The target is chemotaxis protein CheW from an unclassified Treponema.

Target sequence: MDNGEIGVTDGNQYLTFDIGEERYAVKVASVEVVLEMAAVTRVPKCPPHIRGVINHRGSVVPVVDLRVVFGLEPAELSAGASVIVSQVKFEGEILTAGVLADAVQEVVEIDEGFMEPPPSFGSRMDGKFVQGIGKRGNDFVILLDLESALSAASGAKDRI

Starting binder sequence: NFWAMFRADQRAAPKVIEYLRENGPEDIAKLLSEDDEDSEEHQEALFSVRLLLFYYFVELYNQ

Predicted starting complex, target first:
Amino acid sequence: MDNGEIGVTDGNQYLTFDIGEERYAVKVASVEVVLEMAAVTRVPKCPPHIRGVINHRGSVVPVVDLRVVFGLEPAELSAGASVIVSQVKFEGEILTAGVLADAVQEVVEIDEGFMEPPPSFGSRMDGKFVQGIGKRGNDFVILLDLESALSAASGAKDRI
Amino acid sequence: NFWAMFRADQRAAPKVIEYLRENGPEDIAKLLSEDDEDSEEHQEALFSVRLLLFYYFVELYNQ
Repeated sequence: MDNGEIGVTDGNQYLTFDIGEERYAVKVASVEVVLEMAAVTRVPKCPPHIRGVINHRGSVVPVVDLRVVFGLEPAELSAGASVIVSQVKFEGEILTAGVLADAVQEVVEIDEGFMEPPPSFGSRMDGKFVQGIGKRGNDFVILLDLESALSAASGAKDRI
Repeated sequence: NFWAMFRADQRAAPKVIEYLRENGPEDIAKLLSEDDEDSEEHQEALFSVRLLLFYYFVELYNQ
């Protein structure tokens, strides 16, 4: 975990977080910052998958509610809800977006030997957004394909 | 799609900010012209302009 080589150790590190009853993970290298929900400004008439926006260094950055993208039932936010601000490469551009999480847990290391490929037909929406399943002892985390999830938010359902 | 509204805001905001720097109320123009990019007041002013534009593009999106 030392700074011996830039980027190599970060390639195996993941930030874990909860949405609903499932635990997800994204690569730490894609995460810029984690913010409290108080930072989120609601924008009336936004599509349902957009909870609001945040001020990120003077820019308007959308906060995406992945519960809606995944087709999960609406739920009230827990007291520990947070926004994970991430950058992904999308259509040749760097896209910055916030991801709404019910709780942010910890940074963990997940080696390739503890990864399994995503199920082919577990859930159509889950399968599209899953890079794999990480194992940690008797627990597992869903390795989220953040670029795919954000892309689905952009194109599939503009209005409800 | 949603990203079109976001991109429209990103494209329009620099022009509106430049106009306000030159022609806006003095207090607003000063805040938008701050050289320190890490200044909270500067970032809040930029965000406020971009947010107003974003409301406008959301309204257009919904007709």

The structures here are computed rather than measured, so every effect on binding is a prediction.

Is changing Q43D and L46G in the starting binder, the first reference, harmful or helpful?

Prediction: Very harmful, apparently. In the reference, Gln43 and Leu46 of the binder's third helix rest against target loop residues Arg57 and Gly58, respectively. The mutant has no reliable docked position. Glycine removes the leucine side chain and tends to destabilize helices, which makes it a plausible cause, though neither change is tested alone.

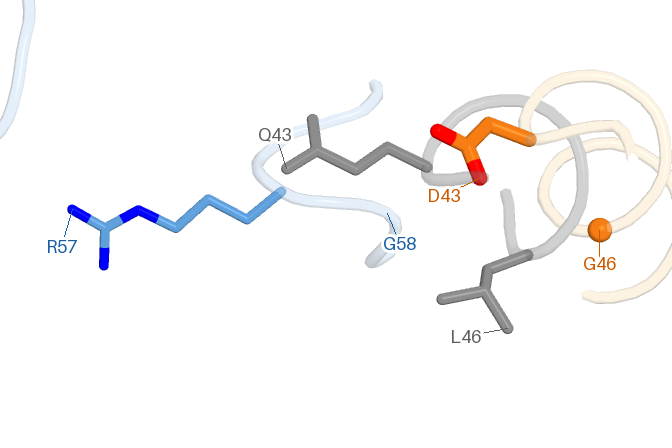
Q43D and L46G near target Arg57 and Gly58, with old side chains in gray, new ones in orange and target residues in blue. These views use one predicted model apiece and draw its polar contacts as dashes; the text goes by what most predictions agree on, which may be fewer bonds.

Could F2R, W3H and Y61W weaken the interaction with the target?

Prediction: Yes, they likely weaken it greatly, and the reference stays. In the binder's first helix, Phe2 covers target Pro47, Ile50 and Pro62, while Trp3 meets Pro62, Leu95 and Ser154 and hydrogen-bonds to the Leu150 backbone. Binder Tyr61 lies against target Arg159. The mutant cannot be placed with confidence, perhaps because charged arginine and the smaller, polar histidine suit this mostly nonpolar patch poorly.

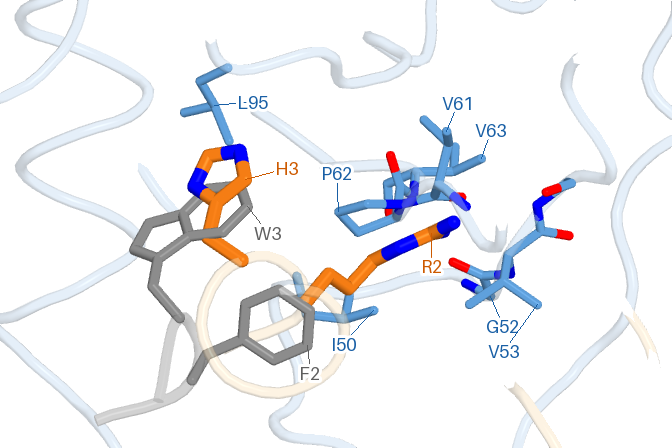
W3H and F2R, overlaid on the reference pose, near target residues including Ile50, Pro62 and Leu95.

Do H42T, Q43D and E59D weaken binding?

Prediction: No, they strengthen it, and this mutant becomes the reference. Binder Asp43 keeps the contact with target Arg57, whose positive charge should suit it, and adds Gly58. Asp59 retains the salt bridge to target Lys45 with a shorter side chain, while position 42 makes no lasting contact either way. Elsewhere, binder Arg7 gains a hydrogen bond to the target's Phe90 backbone, Val58 reaches Cys46, and Tyr61 reaches Pro47. No single change can take the credit, but Q43D is evidently tolerable, which points to L46G in the first mutant.

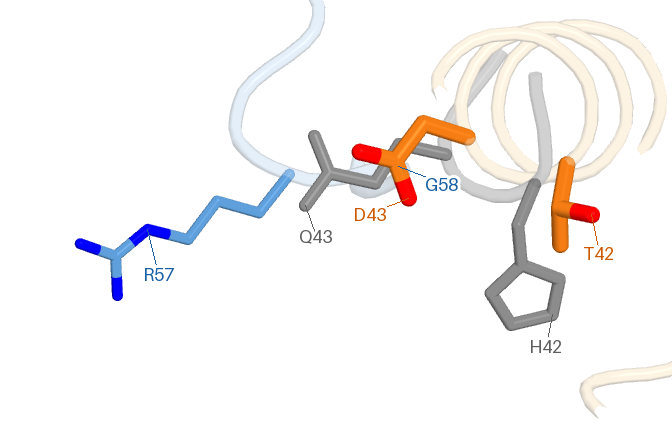
Q43D and H42T, with target Arg57 and Gly58.

Would the N1S, E44R mutant hurt the binder's grip on the target?

Prediction: Yes, it would weaken binding sharply, so the reference is kept. Binder Asn1 sits against target Ser154, whereas serine only grazes Ser154 and Asp158. Position 44 just brushes target Asn55 with either charge. Binder Phe6 gains target Val53, but the new Arg7 hydrogen bond and the Asp43–Gly58 and Val58–Cys46 contacts disappear. These shifts do not clearly explain so large a drop.

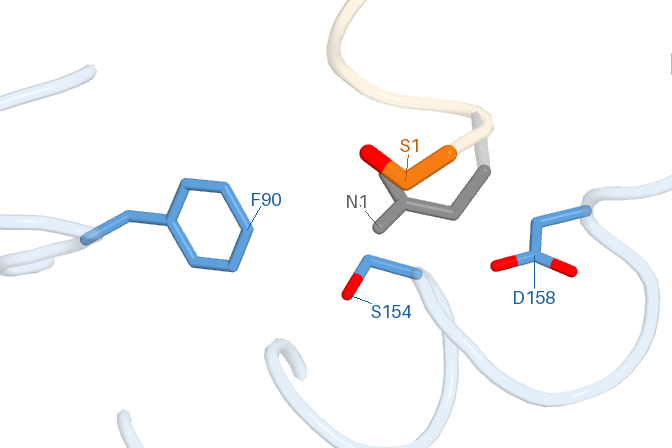
N1S beside target Phe90, Ser154 and Asp158.

What is the effect of R7Q, F54Y and V58F on binding?

Prediction: Strongly unfavorable; binding suffers and the changes are dropped. Binder Arg7 engages target Phe90 and forms a salt bridge with Glu91, which neutral glutamine cannot do. Binder Phe54 nestles among target Val43, Cys46, Val53 and Val60, and Val58 touches Lys45 and Cys46. An added hydroxyl and a bulky ring may fit badly there, but the mutant's placement is too uncertain to tell.

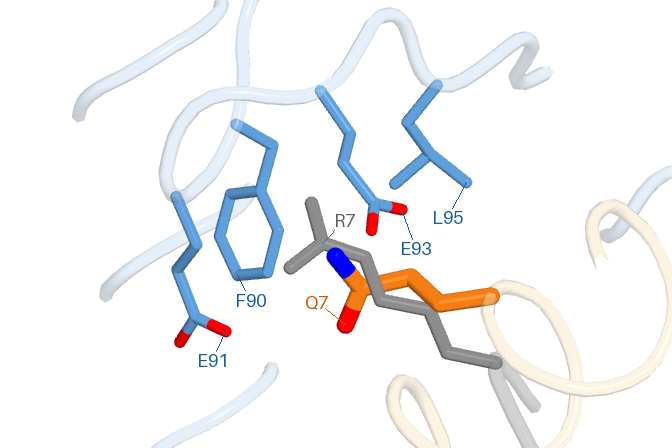
R7Q with target Phe90, Glu91, Glu93 and Leu95.

Do F6I, R7N and D59P sacrifice binding strength?

Prediction: Yes, much strength is sacrificed, no dependable complex emerges, and the reference stands. Isoleucine replaces the binder ring that covers target Val60, Pro62 and Leu95. The other changes remove the charges that pair with target Glu91 and Lys45, and proline may also distort the third helix. Any of these could contribute.

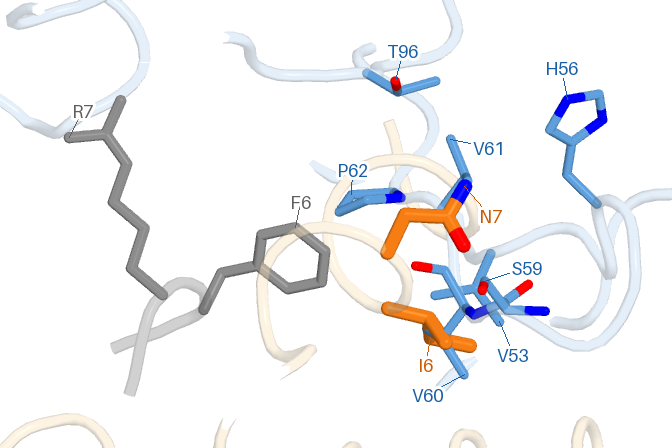
R7N and F6I, overlaid on the reference pose, near target residues including Val53, Val60 and Pro62.

Is the combination F6M, L46I and Y55F harmful or helpful?

Prediction: Very harmful, apparently, so it is set aside. Binder Ile46 still meets target Gly58 and Phe55 still meets Val43, but Met6 keeps only Pro62, giving up Val60 and Leu95. Binder Phe47 loses target Val53 and its backbone hydrogen bond to Gly58, and Arg7 no longer leans on Phe90. Flexible methionine may be a poor substitute for a broad, flat ring.

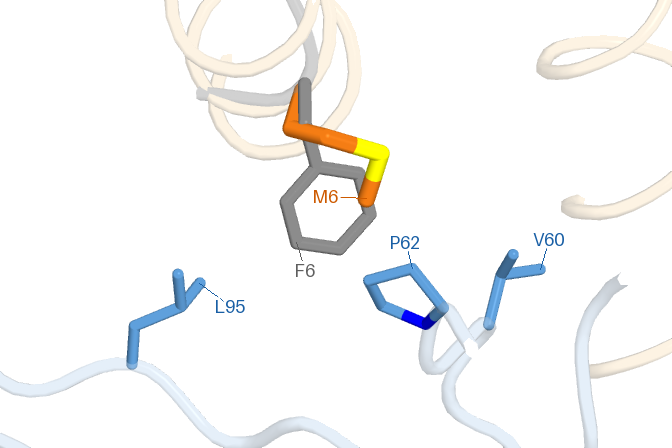
F6M with target Val60, Pro62 and Leu95.

Could W3Y, D43A and Y61H weaken the interaction?

Prediction: Yes, they likely weaken it severely, and none is kept. Binder Tyr3 touches the same target residues as tryptophan, plus Ile50, but loses the hydrogen bond to the Leu150 backbone. Ala43 gives up target Arg57, and His61 leaves Pro47. Binder Phe2 and Phe6 gain contacts, while Leu46 loses target Gly58, and Phe54 and Val58 lose Cys46. Extra packing by the first helix seems not to repay these losses.

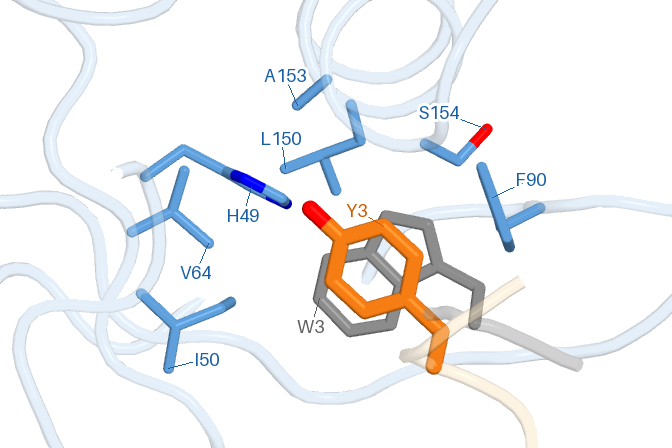
W3Y among target residues including Ile50, Val64, Phe90 and Leu150.

Do F2L and R50K weaken binding?

Prediction: Yes, they do, and the reference is unchanged. Binder Leu2 keeps target Ile50 but trades Pro47 and Pro62 for His49, Ala153 and Ser154. Binder Lys50 hydrogen-bonds to target Ser59 and the Gly58 backbone, which arginine only skimmed, yet Arg7 loses its hydrogen bond to Phe90 and Trp3 loses Val64. Aromatic rings stack well on proline, so losing the ring may outweigh the new bonds.

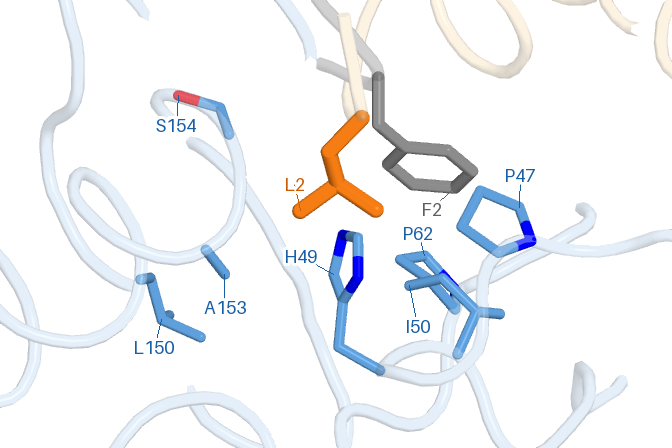
F2L among target residues including Pro47, His49, Ile50 and Pro62.

Would the F6S, D43P mutant hurt the binder's grip?

Prediction: Yes, it would weaken binding drastically, and the reference remains. No convincing binding arrangement is found. Small, polar serine probably leaves target Val60, Pro62 and Leu95 uncovered, while proline removes the negative charge beside target Arg57 and may strain the binder's helix.

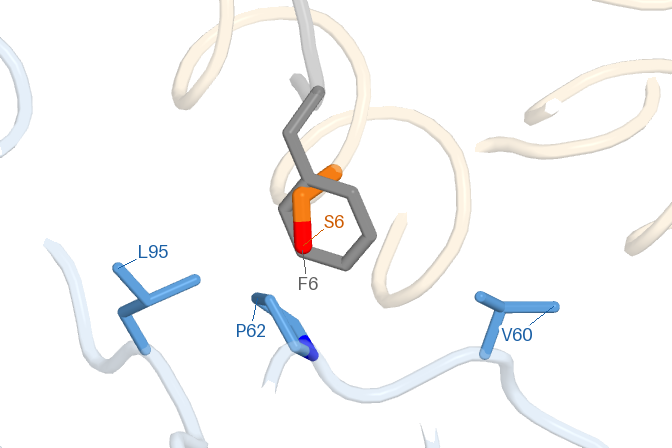
F6S with target Val60, Pro62 and Leu95.

How do F6M and Y61E affect binding?

Prediction: Very unfavorably, so neither is carried forward. Binder Met6 again holds only target Pro62, Glu61 loses tyrosine's contact with Pro47, and Asp43 slips off Gly58. The same shrunken footprint in both methionine mutants supports a need for the ring at position 6, although F6M never appears alone.

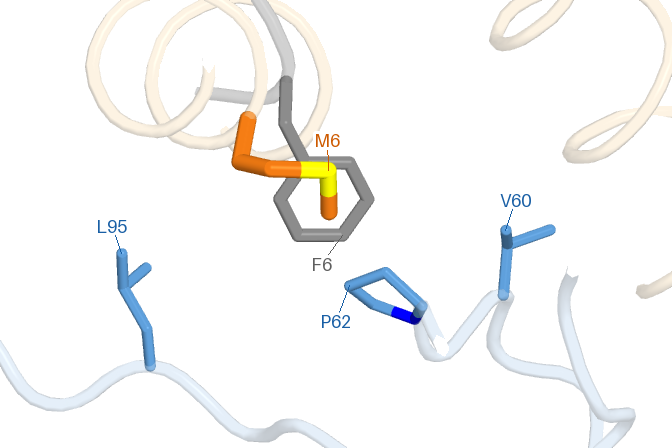
F6M beside target Val60, Pro62 and Leu95.

Do D9Q, E18K and T42Q sacrifice binding strength?

Prediction: No, strength is roughly preserved, and without a gain the reference stays. None of these binder positions holds a steady contact with the target before or after, which probably explains why even a charge reversal is tolerated. Binder Arg50 picks up a hydrogen bond to the target's Gly58 backbone, with no evident benefit.

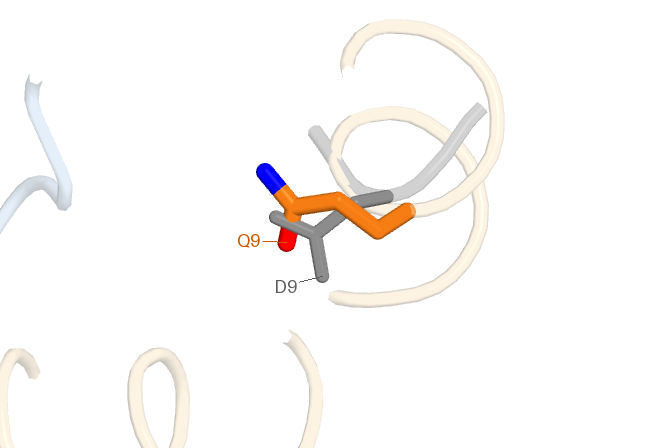
D9Q, with no target residue near enough to be drawn.

Is pairing F47L with F54Y harmful or helpful?

Prediction: Very harmful, apparently, and both are discarded. Binder Phe47 spans target Val53, Ile54, Asn55, Gly58 and Val60, and its backbone hydrogen-bonds to that of Gly58. Leucine offers less surface, and Tyr54 would bring a hydroxyl into a nonpolar patch. As with the earlier F54Y mutant, the model cannot settle on a docked position.

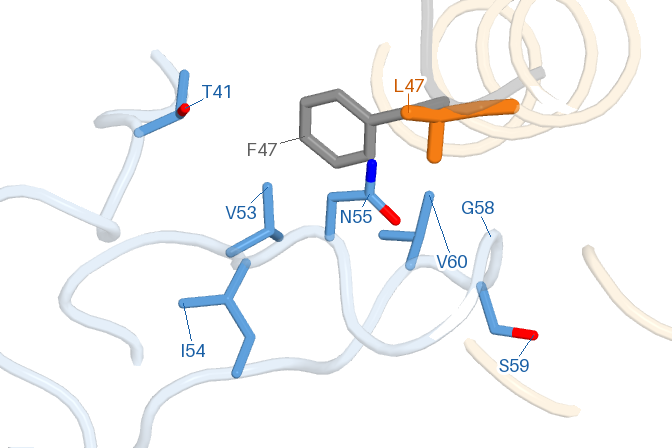
F47L near target residues including Val53, Ile54, Asn55, Gly58 and Val60.

Could E44R, F47S and F54V weaken the interaction?

Prediction: Yes, they likely weaken it greatly, so the reference holds. The mutant's placement is unreliable. Serine and valine are much smaller than the binder rings that flank target Val53 and Val60, and probably leave that surface bare. Any effect of the charge reversal near target Asn55 cannot be separated out.

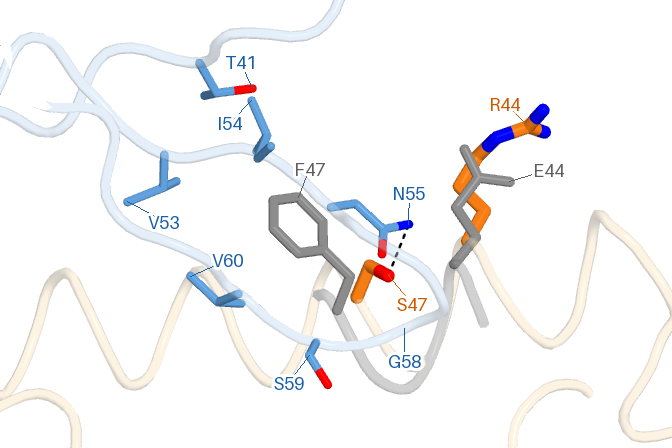
F47S and E44R near target residues including Val53, Asn55, Gly58 and Val60.

Do N1S and P14D weaken binding?

Prediction: No, they strengthen it, making this the new reference. Binder Ser1 touches target Ser154 more lightly than asparagine does, and position 14 stays clear of the interface. Binder Arg50 now meets target Ser59 and hydrogen-bonds to the Gly58 backbone, while Arg7 stops packing against Phe90. That hydrogen bond has appeared before without benefit, so the contacts explain little; replacing proline may instead steady the first helix. The result also casts suspicion on E44R in the earlier N1S mutant.

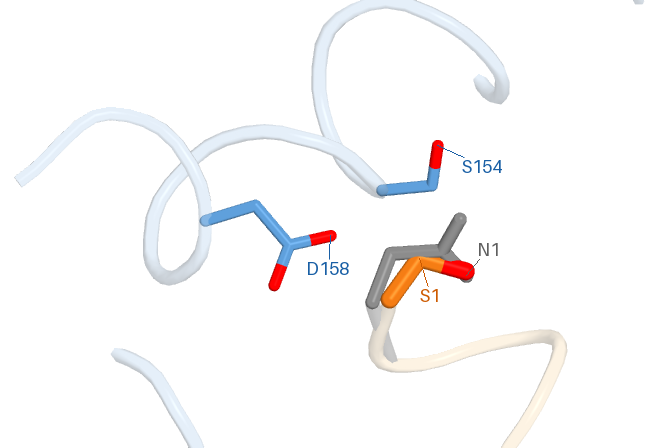
N1S with target Ser154 and Asp158.

Would the E44D, F47V, F54L mutant hurt the binder's grip?

Prediction: Yes, it would weaken binding severely, and the reference is retained. Binder Asp44 gains a hydrogen bond to target Asn55, but Val47 loses Val53, Ile54 and the backbone bond to Gly58. Leu54 merely skims target Val43, Val53 and Val60, and Phe6 loses Leu95. Being nonpolar seems insufficient here, since the smaller side chains fail to cover the surface.

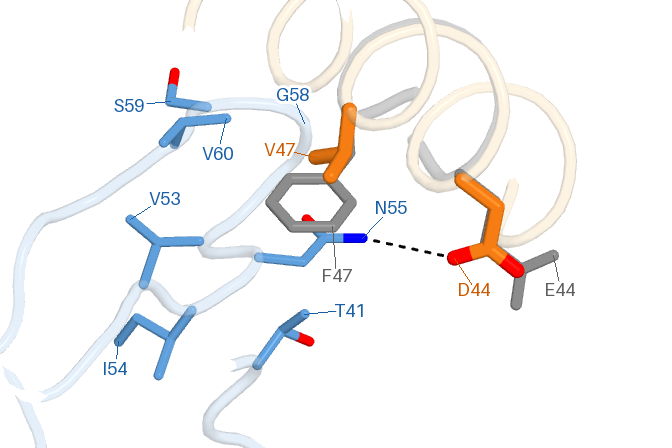
F47V and E44D near target residues including Val53, Ile54, Asn55 and Gly58.

What is the effect of F6D, D43F and F54M on binding?

Prediction: Strongly unfavorable; the mutant has no trustworthy docked position and is not kept. Binder Asp6 would press a charge against target Val60, Pro62 and Leu95, while Phe43 removes the charge that complements Arg57. Met54 gives up the ring beside target Val43 and Val53. Each is a plausible cause.

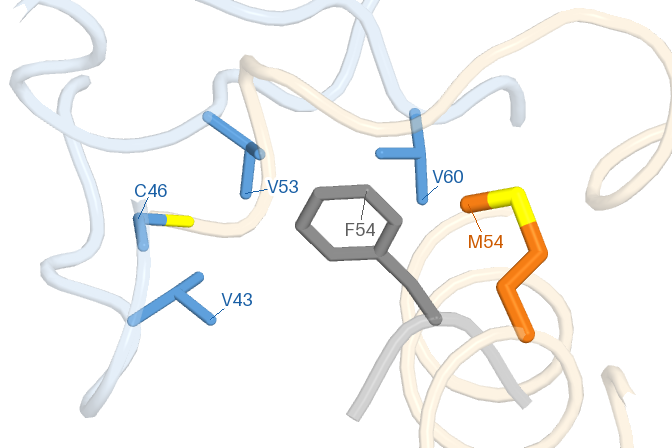
F54M, overlaid on the reference pose, with target Val43, Cys46, Val53 and Val60.

Do F47H and D59L sacrifice binding strength?

Prediction: Yes, a great deal is sacrificed, and the reference stays. Histidine keeps a ring at binder position 47, but a smaller, polar one that probably suits target Val53 and Val60 poorly. Leucine cannot form the salt bridge with target Lys45. The model again finds no secure placement.

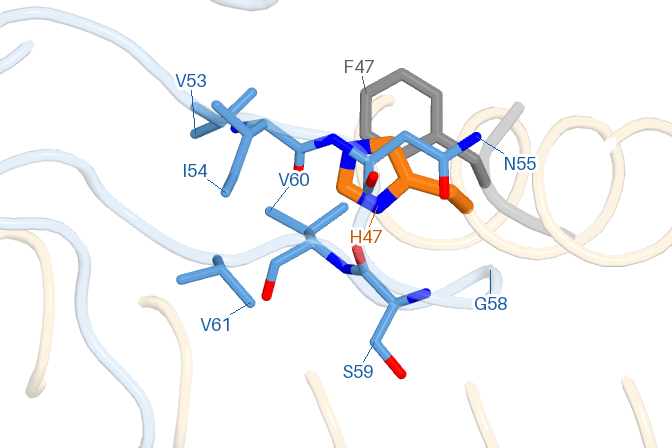
F47H, overlaid on the reference pose, near target residues including Val53, Asn55, Gly58 and Val60.

The best design carries N1S, P14D, H42T, Q43D and E59D. It has a confidently modeled interface and is predicted to bind far better than the starting binder.

Final sequence: SFWAMFRADQRAADKVIEYLRENGPEDIAKLLSEDDEDSEETDEALFSVRLLLFYYFVDLYNQ

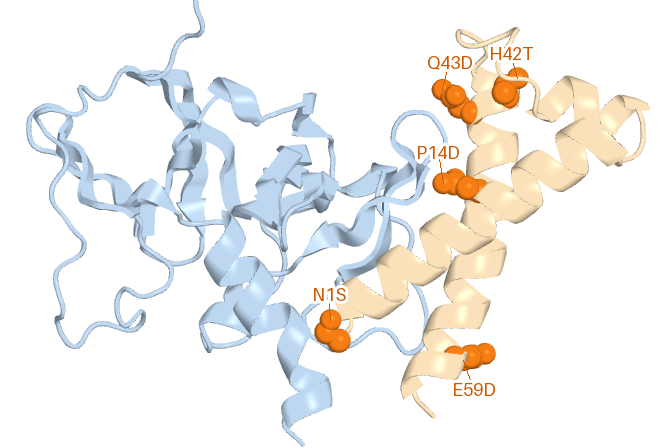
The final complex, with the target pale blue, the binder pale orange and side chains that differ from the start as orange spheres.

For this target, the predictions favor large aromatic side chains over a mostly nonpolar surface. Binder Phe2, Trp3 and Phe6 surround target Pro62, with Trp3 also hydrogen-bonding to the Leu150 backbone, while Phe47 and Phe54 cover Val53, Val60 and their neighbors. Every mutant that replaces one of these is predicted to bind less well, though always alongside other changes.

Around that core, the predictions favor complementary charges: binder Arg7 for target Glu91 and Glu93, Asp43 beside Arg57, and Asp59 for Lys45. Binder Leu46 and Arg50 hold the target near Gly58, while Tyr55 and Val58 add nonpolar contact with Val43 and Cys46, respectively. Positions off the interface, such as 9, 14, 18 and 42, leave the most room for change. The predictions argue against smaller or more polar side chains at the aromatic positions, removal of the paired charges, arginine at 44, and new glycine or proline in the third helix.